Side-chain replacements in an antibody Fv designed against a GFA family protein

The binder covers a patch of strand and loop on a GFA family protein from Gammaproteobacteria. Glutamates and an arginine lie beside nonpolar and aromatic side chains, with part of a helix at the edge. All structures and binding effects described here are computed predictions, and none is measured.

Target sequence: MSSKYGGCACGSVRYKVSGNPLSVHACHCTDCQTLSGSAFGLSMLLNAADIELTRGEPGINDFTASRDRMLRHYCPDCGVALWFSSPGDSSIVAVKPGTLDDTSSLRPIAHMWVRSAQPWLQLGDDVPVFQEQPTLAELLELAKKAGFG

Starting Fv: VH: DVQLQESGPSLVKPSQTLSLTCSVTGDANRFYYWSWIRKFPGNRLEYMGFVNFADVAKYNPSLKSRISITRDTSKNQYYLDLNSVTTEDTATYYCANGMLQYWGQGTLVTVSA VL: DIVLTQSPATLSVTPGNSVSLSCRASQSIEDYLHWYQQKSHESPRLLIKYATESVSGIPSRFSGSGSGTDFTLSINSVETEDFGMYFCQQRYDDHWTFGGGTKLEIK

This is the structural model for those sequences.
Amino acid sequence: MSSKYGGCACGSVRYKVSGNPLSVHACHCTDCQTLSGSAFGLSMLLNAADIELTRGEPGINDFTASRDRMLRHYCPDCGVALWFSSPGDSSIVAVKPGTLDDTSSLRPIAHMWVRSAQPWLQLGDDVPVFQEQPTLAELLELAKKAGFG
Amino acid sequence: DVQLQESGPSLVKPSQTLSLTCSVTGDANRFYYWSWIRKFPGNRLEYMGFVNFADVAKYNPSLKSRISITRDTSKNQYYLDLNSVTTEDTATYYCANGMLQYWGQGTLVTVSA
Amino acid sequence: DIVLTQSPATLSVTPGNSVSLSCRASQSIEDYLHWYQQKSHESPRLLIKYATESVSGIPSRFSGSGSGTDFTLSINSVETEDFGMYFCQQRYDDHWTFGGGTKLEIK
Repeated sequence: MSSKYGGCACGSVRYKVSGNPLSVHACHCTDCQTLSGSAFGLSMLLNAADIELTRGEPGINDFTASRDRMLRHYCPDCGVALWFSSPGDSSIVAVKPGTLDDTSSLRPIAHMWVRSAQPWLQLGDDVPVFQEQPTLAELLELAKKAGFG
Repeated sequence: DVQLQESGPSLVKPSQTLSLTCSVTGDANRFYYWSWIRKFPGNRLEYMGFVNFADVAKYNPSLKSRISITRDTSKNQYYLDLNSVTTEDTATYYCANGMLQYWGQGTLVTVSA
Repeated sequence: DIVLTQSPATLSVTPGNSVSLSCRASQSIEDYLHWYQQKSHESPRLLIKYATESVSGIPSRFSGSGSGTDFTLSINSVETEDFGMYFCQQRYDDHWTFGGGTKLEIK
């Protein structure tokens, strides 16, 4: 897979992704709605070794949403979130793929927490939906069948 | 505010391992690259390597067989181990983070028999 | 390795005059060049990032120019506190290197 580039809105923080993503999925939980300021959060899972900074350095927020402690990696100048990681396992990161320069091929392989999805959304029939959350192992297996990993 | 302080021995014998600690005041999870740099007599600076937020390390190729950089976020500390030192490793050692914006005060390490 | 060559090695100047310090890279590093000052008994201090960008808290008399292989740090109206060592540093590849330094001293 060719390298992809992305960054924040103001250009202060830039990054490069190499390698194949582990997953791209949509989470409709209310935390992801709040964190994204949108109808859902789209996440691209990557091995952390596959991310390289090409400009600047993100800040990190360490906080707890509902019961999940998370690290939010963001541009200190414009505030855009670039990726999230877990304090307990930093080897996998969840990139916000809307920050990629080219978003034209992004498609989720699954939707989760659809029980709290905004009602106006019409989700396609082509991918699994979960009322709540699959395990990471289940998500990665679905992603592998879809050509990720 | 972020403050860094190096600690460890000021004298190490040849062939031993030089071990230094960098203690960080503030949130140790805030920075991406946790770096070690050294300054030789004669004012030559050498970037030694880093460990990042995901514990991925990259090292100066000239040191790669002898160097280890690790961290312990529960203690707000990160570490330099340099194996098999010689007198040519005599230098002032600095820890730095924030893409080399925040530096410790430096610690002189002399390698002598 | 990307080699950074700084010239001159030593620069003598009377306070109040302006100077330029040179850093030349062995290959293009775009704008991924940074300038540091180190005074006696102090740690290095970041002056200019990405060749031309100012750093908060650094006096405006310091400015950077250049891209590619040729870079310049300019100090307009040198003050007595400016004497010391100046280093350029590149972060273009994954093996970050420093220049050999320029010593700025009083004439």

The prefixes H: and L: mark the binder's heavy and light chains, and unprefixed residues belong to the target. Numbering is sequential along each chain and follows no antibody scheme. Each step modifies the best design so far, called the parent.

Step 1. H:Arg30Lys, H:Phe31Tyr and H:Tyr32Ile alter CDR-H1. The arginine and phenylalanine only graze the target, whereas H:Tyr32 lies against Leu53, Glu57, Pro58, Ile60, His73 and Trp83, hydrogen-bonding to the last two. With these replacements, the binder is predicted to grip the target worse. H:Tyr31 rests on Glu57, but H:Ile32 no longer reaches Leu53, His73 or Trp83, plausibly because it is shorter and lacks a polar tip.

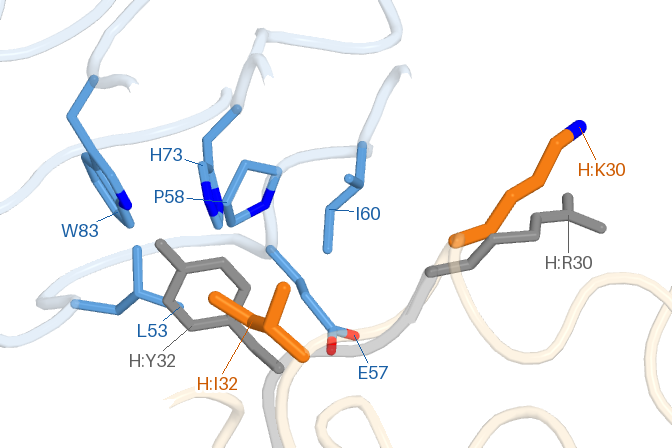
H:Tyr32Ile and H:Arg30Lys near Pro58, Ile60, His73 and Trp83, with old side chains gray, new ones orange and target residues blue. Each close-up shows one of several predicted models, with close polar atoms joined by dashes; the text counts only contacts that most of the models share.

Step 2. H:Phe31Arg, H:Tyr32Leu and H:Tyr33Glu remove consecutive aromatic rings, including the one facing His73 and Trp83 and that of H:Tyr33, which rests on Leu53. This variant is likely to bind far less avidly than the parent. No reliable bound arrangement emerges. Lost ring packing and a new acid near Glu57 may both contribute.

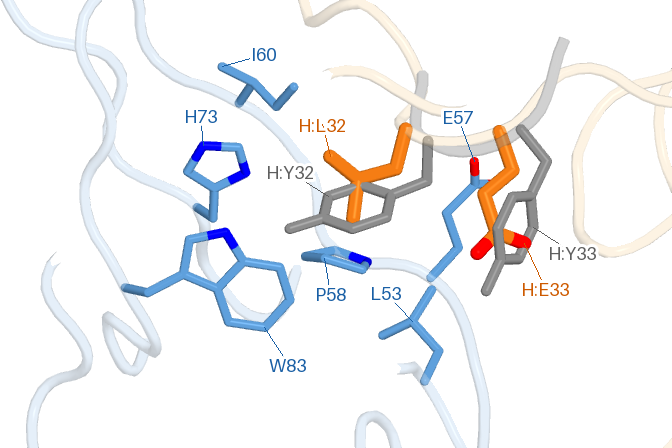
H:Tyr32Leu and H:Tyr33Glu with Leu53, Glu57, His73 and Trp83.

Step 3. H:Arg30Ala, H:Tyr32Arg and H:Tyr33Leu replace the arginine skirting Pro58 and Ile60 and both tyrosines against Leu53. The model indicates severely impaired binding. The binder cannot be placed with confidence, though arginine seems a poor match for the largely nonpolar surroundings of H:Tyr32.

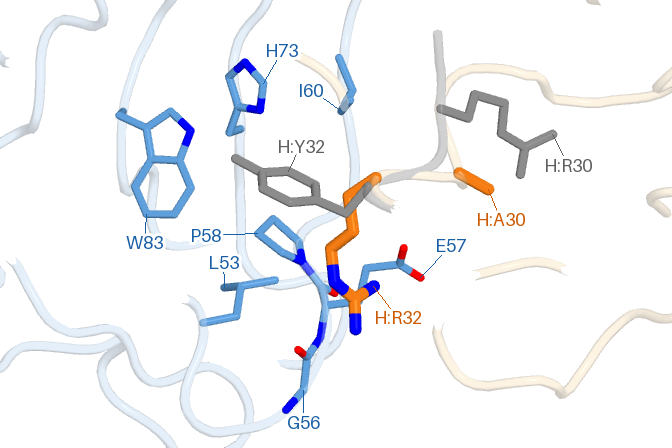
H:Tyr32Arg and H:Arg30Ala, overlaid on the parent's pose, with Leu53, Pro58, Ile60 and Trp83.

Step 4. H:Arg30Lys and H:Tyr33Arg change the marginal neighbor of Pro58 and Ile60 and a ring on Leu53. In this variant, the predicted hold on the target is stronger, and it becomes the parent. H:Arg33 lies along Glu57 and forms a salt bridge with it, while H:Tyr32 loses its Ile60 contact and its hydrogen bonds to Glu57 and His73. The new charge pair is the likeliest benefit, although it is not tested alone.

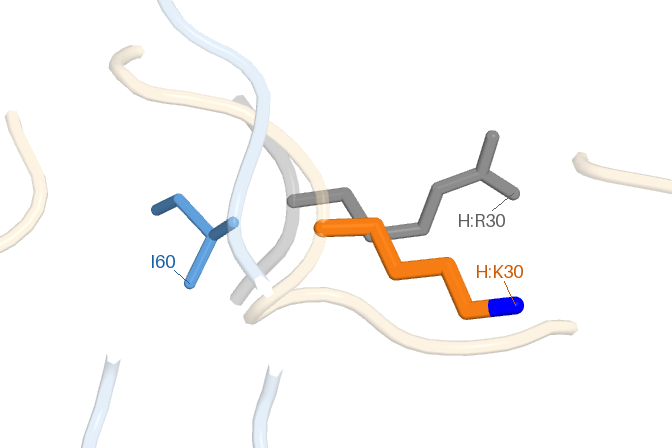
H:Arg30Lys beside Ile60.

Step 5. H:Gly98Phe adds a ring where the parent just brushes Glu57, and L:Tyr32Ser shortens a side chain that hydrogen-bonds to the Thr54 backbone. With this pair, the binder is expected to grip much worse. Its position on the target is uncertain. The phenylalanine may crowd Glu57, and serine may be too short to reach Thr54.

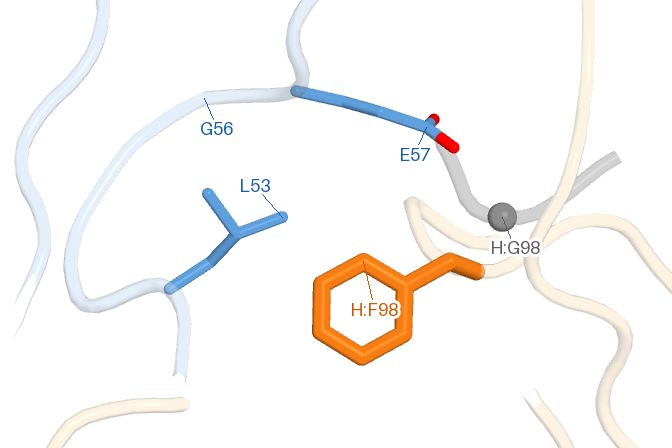
H:Gly98Phe with Leu53, Gly56 and Glu57.

Step 6. H:Phe31Ile, H:Ala54Asp and L:Asp31Pro affect, respectively, a faint contact with Ile60, packing against Ser90 and a salt bridge with Arg55. The variant is likely to bind much less avidly than the parent. CDR-H1 gains contact with Ile60, but the salt bridge disappears and CDR-H2 loosens from Ala49, Ser90 and Val93. These losses probably outweigh the gain.

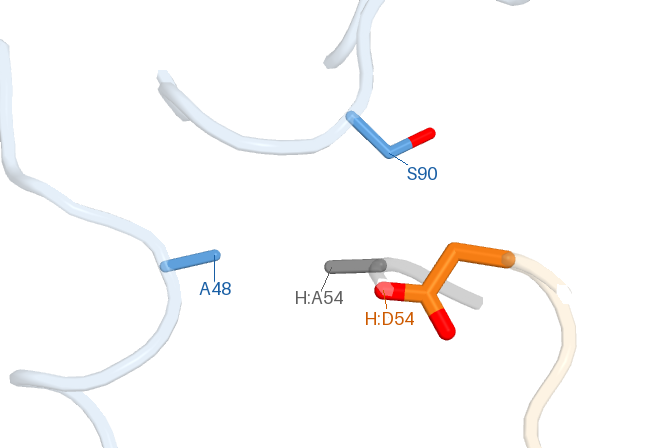
H:Ala54Asp with Ala48 and Ser90.

Step 7. H:Ala54Pro replaces the alanine against Ser90, and H:Asn97Leu replaces a residue with no lasting target contact. The model reports impaired binding. Proline touches Ala48 as well as Ser90, and H:Tyr32 regains Ile60 and His73, while H:Val56 leaves Ala49. The contacts do not clearly explain the decline.

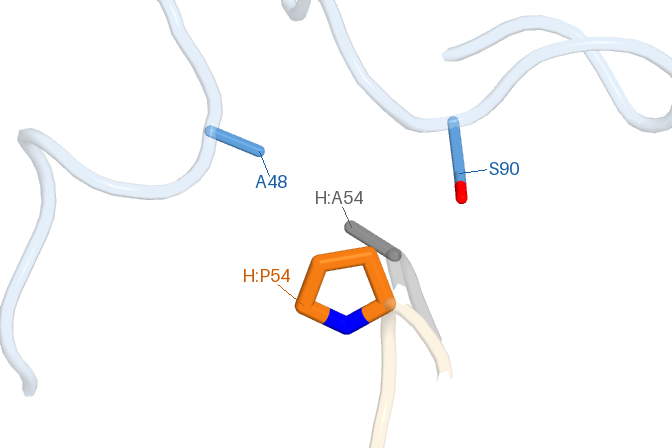
H:Ala54Pro with Ala48 and Ser90.

Step 8. H:Asn29Arg, H:Met99Glu and L:Glu53Gln alter a hydrogen-bond partner of Asp62, a side chain lying over Gly56 and Glu57, and a salt-bridge partner of Arg55. The binder's modelled hold is stronger, and all three replacements are carried forward. H:Glu99 keeps the packing and adds a backbone hydrogen bond to Glu57, the H:Lys30 backbone bonds to that of Ile60, and H:Phe53 reaches Trp83. These gains may offset the lost Asp62 bond and L:Glu53 salt bridge.

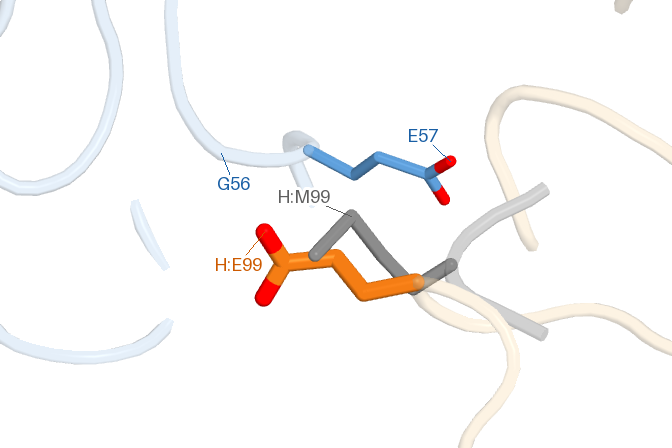
H:Met99Glu with Gly56 and Glu57.

Step 9. H:Ala28Pro changes a residue without steady contact, and H:Phe31Ile one that grazes Ile60. With these replacements, the binder is predicted to grip better, and it becomes the parent. Neither new residue engages the target. H:Tyr32 recovers Ile60 and His73, while packing on Trp83 and the H:Lys30 backbone bond are lost. An indirect effect on loop shape is plausible, since proline restricts the backbone.

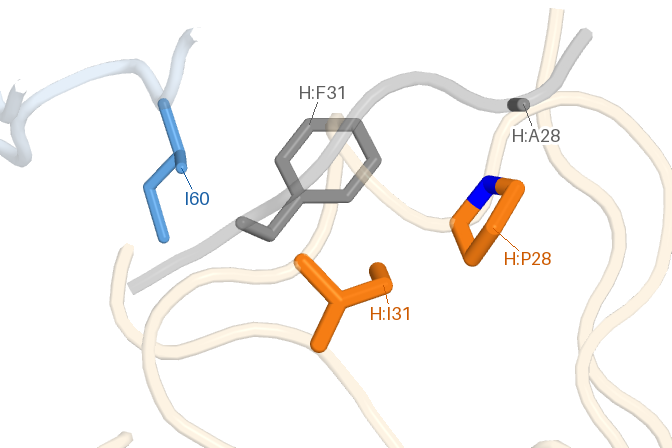
H:Phe31Ile and H:Ala28Pro with Ile60.

Step 10. H:Gly98Ile replaces a glycine whose backbone now hydrogen-bonds to Glu57, and L:Tyr50Trp a tyrosine that leans on Arg55 and bonds to the Gly56 backbone. This variant is likely to bind far less avidly than the parent. Tryptophan stays against Arg55, but those hydrogen bonds vanish and L:Tyr32 leaves Arg55. As in step 5, the site appears to have little room for a large side chain in place of H:Gly98.

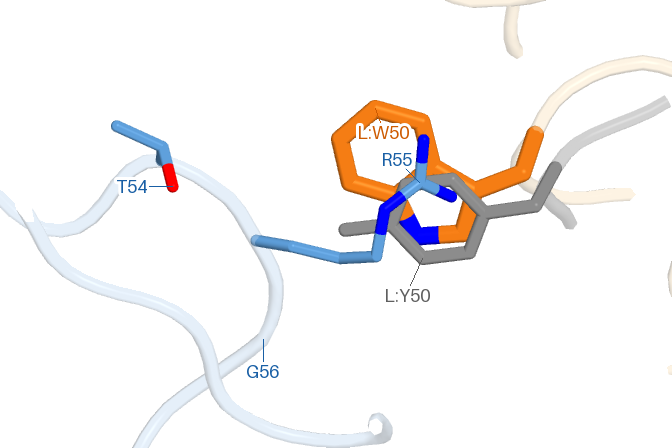
L:Tyr50Trp with Thr54, Arg55 and Gly56.

Step 11. H:Asn97Gln lengthens a marginal neighbor of Glu57, and H:Glu99Tyr removes an acid lying against Gly56 and the like-charged Glu57. The model indicates greatly impaired binding. H:Tyr99 retains only Gly56, and H:Tyr32 loses Ile60 and His73. Any relief of charge repulsion seems too small to make up for the altered packing.

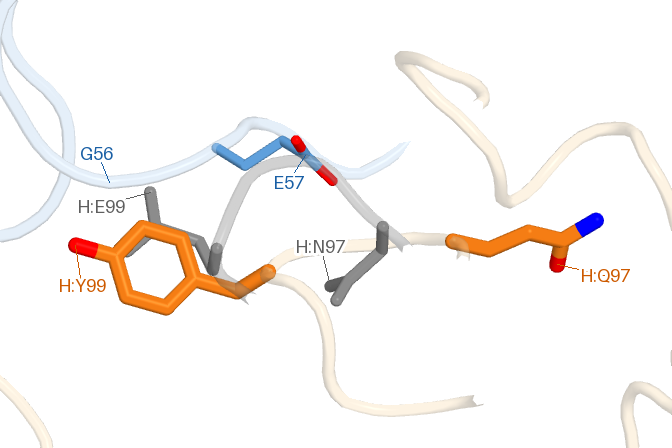
H:Glu99Tyr and H:Asn97Gln with Gly56 and Glu57.

Step 12. H:Tyr32Phe deletes the hydroxyl that bonds to His73 and Trp83, and H:Val56Ile enlarges the residue on Ala49. In this variant, the computed hold is much weaker. H:Ile56 adds Ala48, and H:Phe32 lies against Leu53, Glu57, Pro58 and Trp83 but forms no hydrogen bonds and leaves Ile60 and His73. The hydroxyl probably helps seat the ring, although H:Val56Ile may share responsibility.

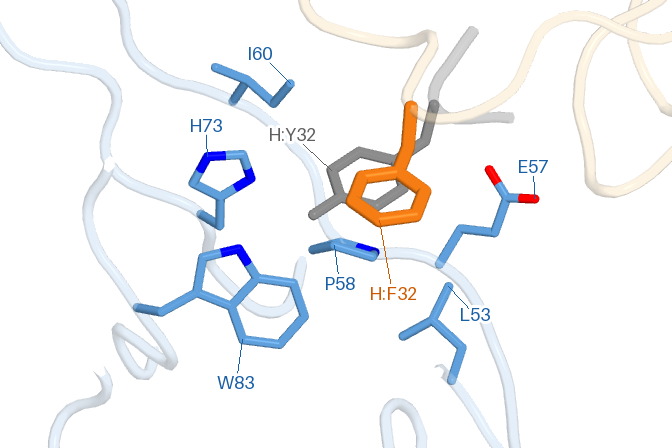
H:Tyr32Phe with Leu53, Pro58, Ile60, His73 and Trp83.

Step 13. H:Arg29Leu and H:Lys30Arg change residues with little or no target contact, and H:Glu99Leu replaces the acid on Gly56 and Glu57. With this set, the binder is expected to grip far worse. H:Leu99 keeps only Glu57, and H:Tyr32 trades Ile60 and His73 for packing on Trp83. The resemblance to step 11 suggests that H:Glu99 helps set the binder's orientation.

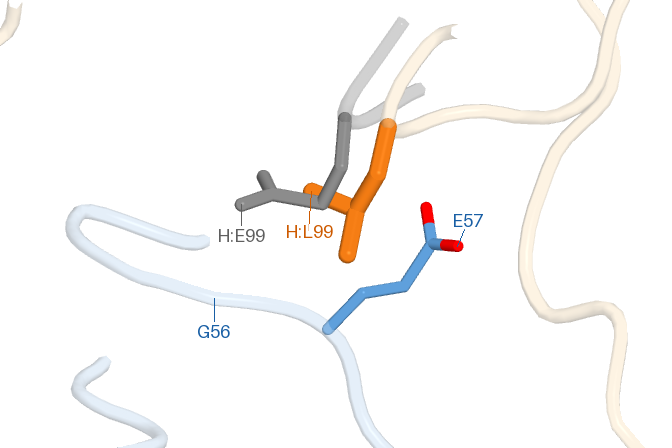
H:Glu99Leu with Gly56 and Glu57.

Step 14. H:Arg29Ile changes a residue skimming Ile60, and L:Asp31Glu lengthens the acid paired with Arg55. The variant is likely to bind much less avidly than the parent. The salt bridge survives and H:Ile29 settles on Ile60, but H:Tyr32 loses its His73 bond, H:Arg33 leaves Leu53 and L:Tyr32 leaves Arg55. These modest shifts do not fully explain so large an effect.

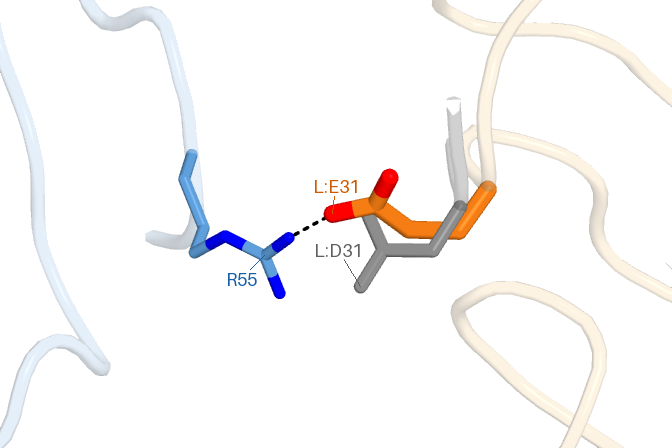
L:Asp31Glu beside Arg55.

Step 15. H:Val56Ala trims the residue on Ala49, while L:Asp31Asn and L:Tyr32Leu replace the acid and a ring that engage Arg55. The model reports impaired binding. H:Ala56 loses Ala49, and the new light-chain residues only brush the target. Removing the charge and flat surface that complement Arg55 is a likely cost.

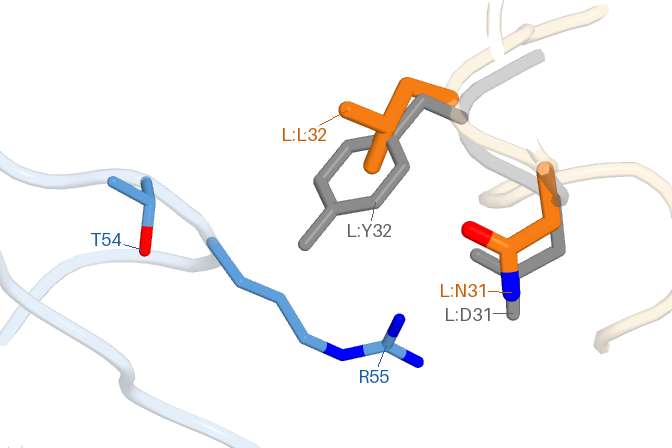
L:Tyr32Leu and L:Asp31Asn with Thr54 and Arg55.

Step 16. H:Ala54Asn enlarges the residue against Ser90, and L:Asp31Ser removes the acid paired with Arg55. In this variant, the predicted hold is far weaker. No dependable complex emerges, so crowding near Ser90 and loss of the charge pair remain conjectures.

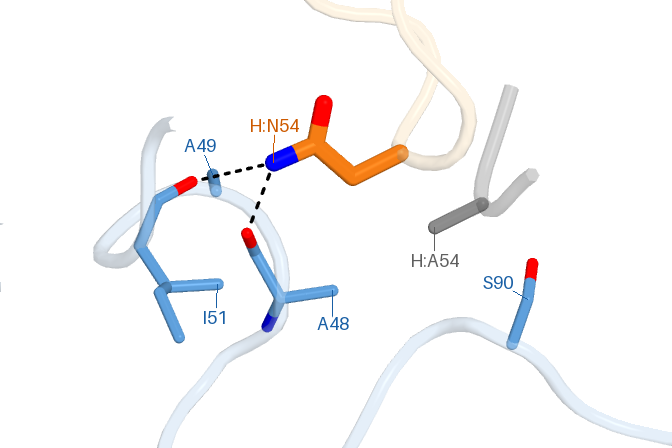
H:Ala54Asn with Ala48, Ala49, Ile51 and Ser90.

The best design comes from step 9 and carries H:Ala28Pro, H:Asn29Arg, H:Arg30Lys, H:Phe31Ile, H:Tyr33Arg, H:Met99Glu and L:Glu53Gln. It is predicted to bind far better than the starting Fv, and its interface is modelled with confidence.

Final Fv: VH: DVQLQESGPSLVKPSQTLSLTCSVTGDPRKIYRWSWIRKFPGNRLEYMGFVNFADVAKYNPSLKSRISITRDTSKNQYYLDLNSVTTEDTATYYCANGELQYWGQGTLVTVSA VL: DIVLTQSPATLSVTPGNSVSLSCRASQSIEDYLHWYQQKSHESPRLLIKYATQSVSGIPSRFSGSGSGTDFTLSINSVETEDFGMYFCQQRYDDHWTFGGGTKLEIK

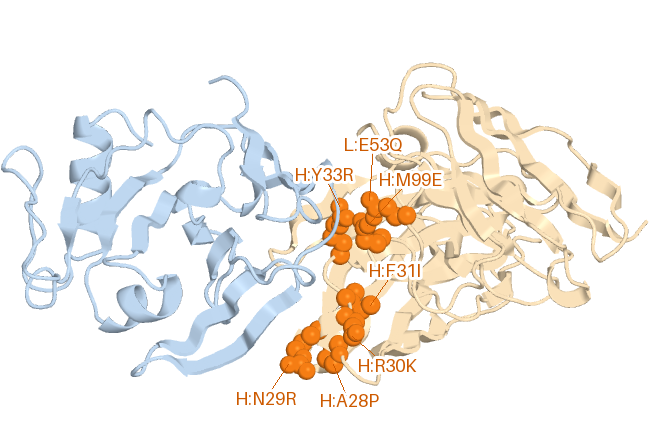
The final complex, with the target pale blue, the binder pale orange and side chains that differ from the start as orange spheres.

Every step combines replacements, so preferences at single positions are inferred. The predictions favor a tyrosine at heavy position 32, with its ring among Leu53, Pro58 and Ile60 and its hydroxyl toward His73 and Trp83. At Glu57, they favor the positive charge of H:Arg33, the unobstructed backbone of H:Gly98 and, despite its like charge, H:Glu99. Arg55 is best matched by the short acid L:Asp31 and the rings of L:Tyr32 and L:Tyr50, the latter also bonding to the Gly56 backbone.

In CDR-H2, the favored design keeps aromatic H:Phe53 against His73 and Val93, small H:Ala54 on Ser90, H:Val56 on Ala49 and H:Lys58 paired with Glu52. The predictions argue against replacing H:Tyr32 or L:Asp31, even conservatively, against enlarging H:Ala54 or H:Gly98, and against exchanging H:Glu99 for a nonpolar or aromatic side chain.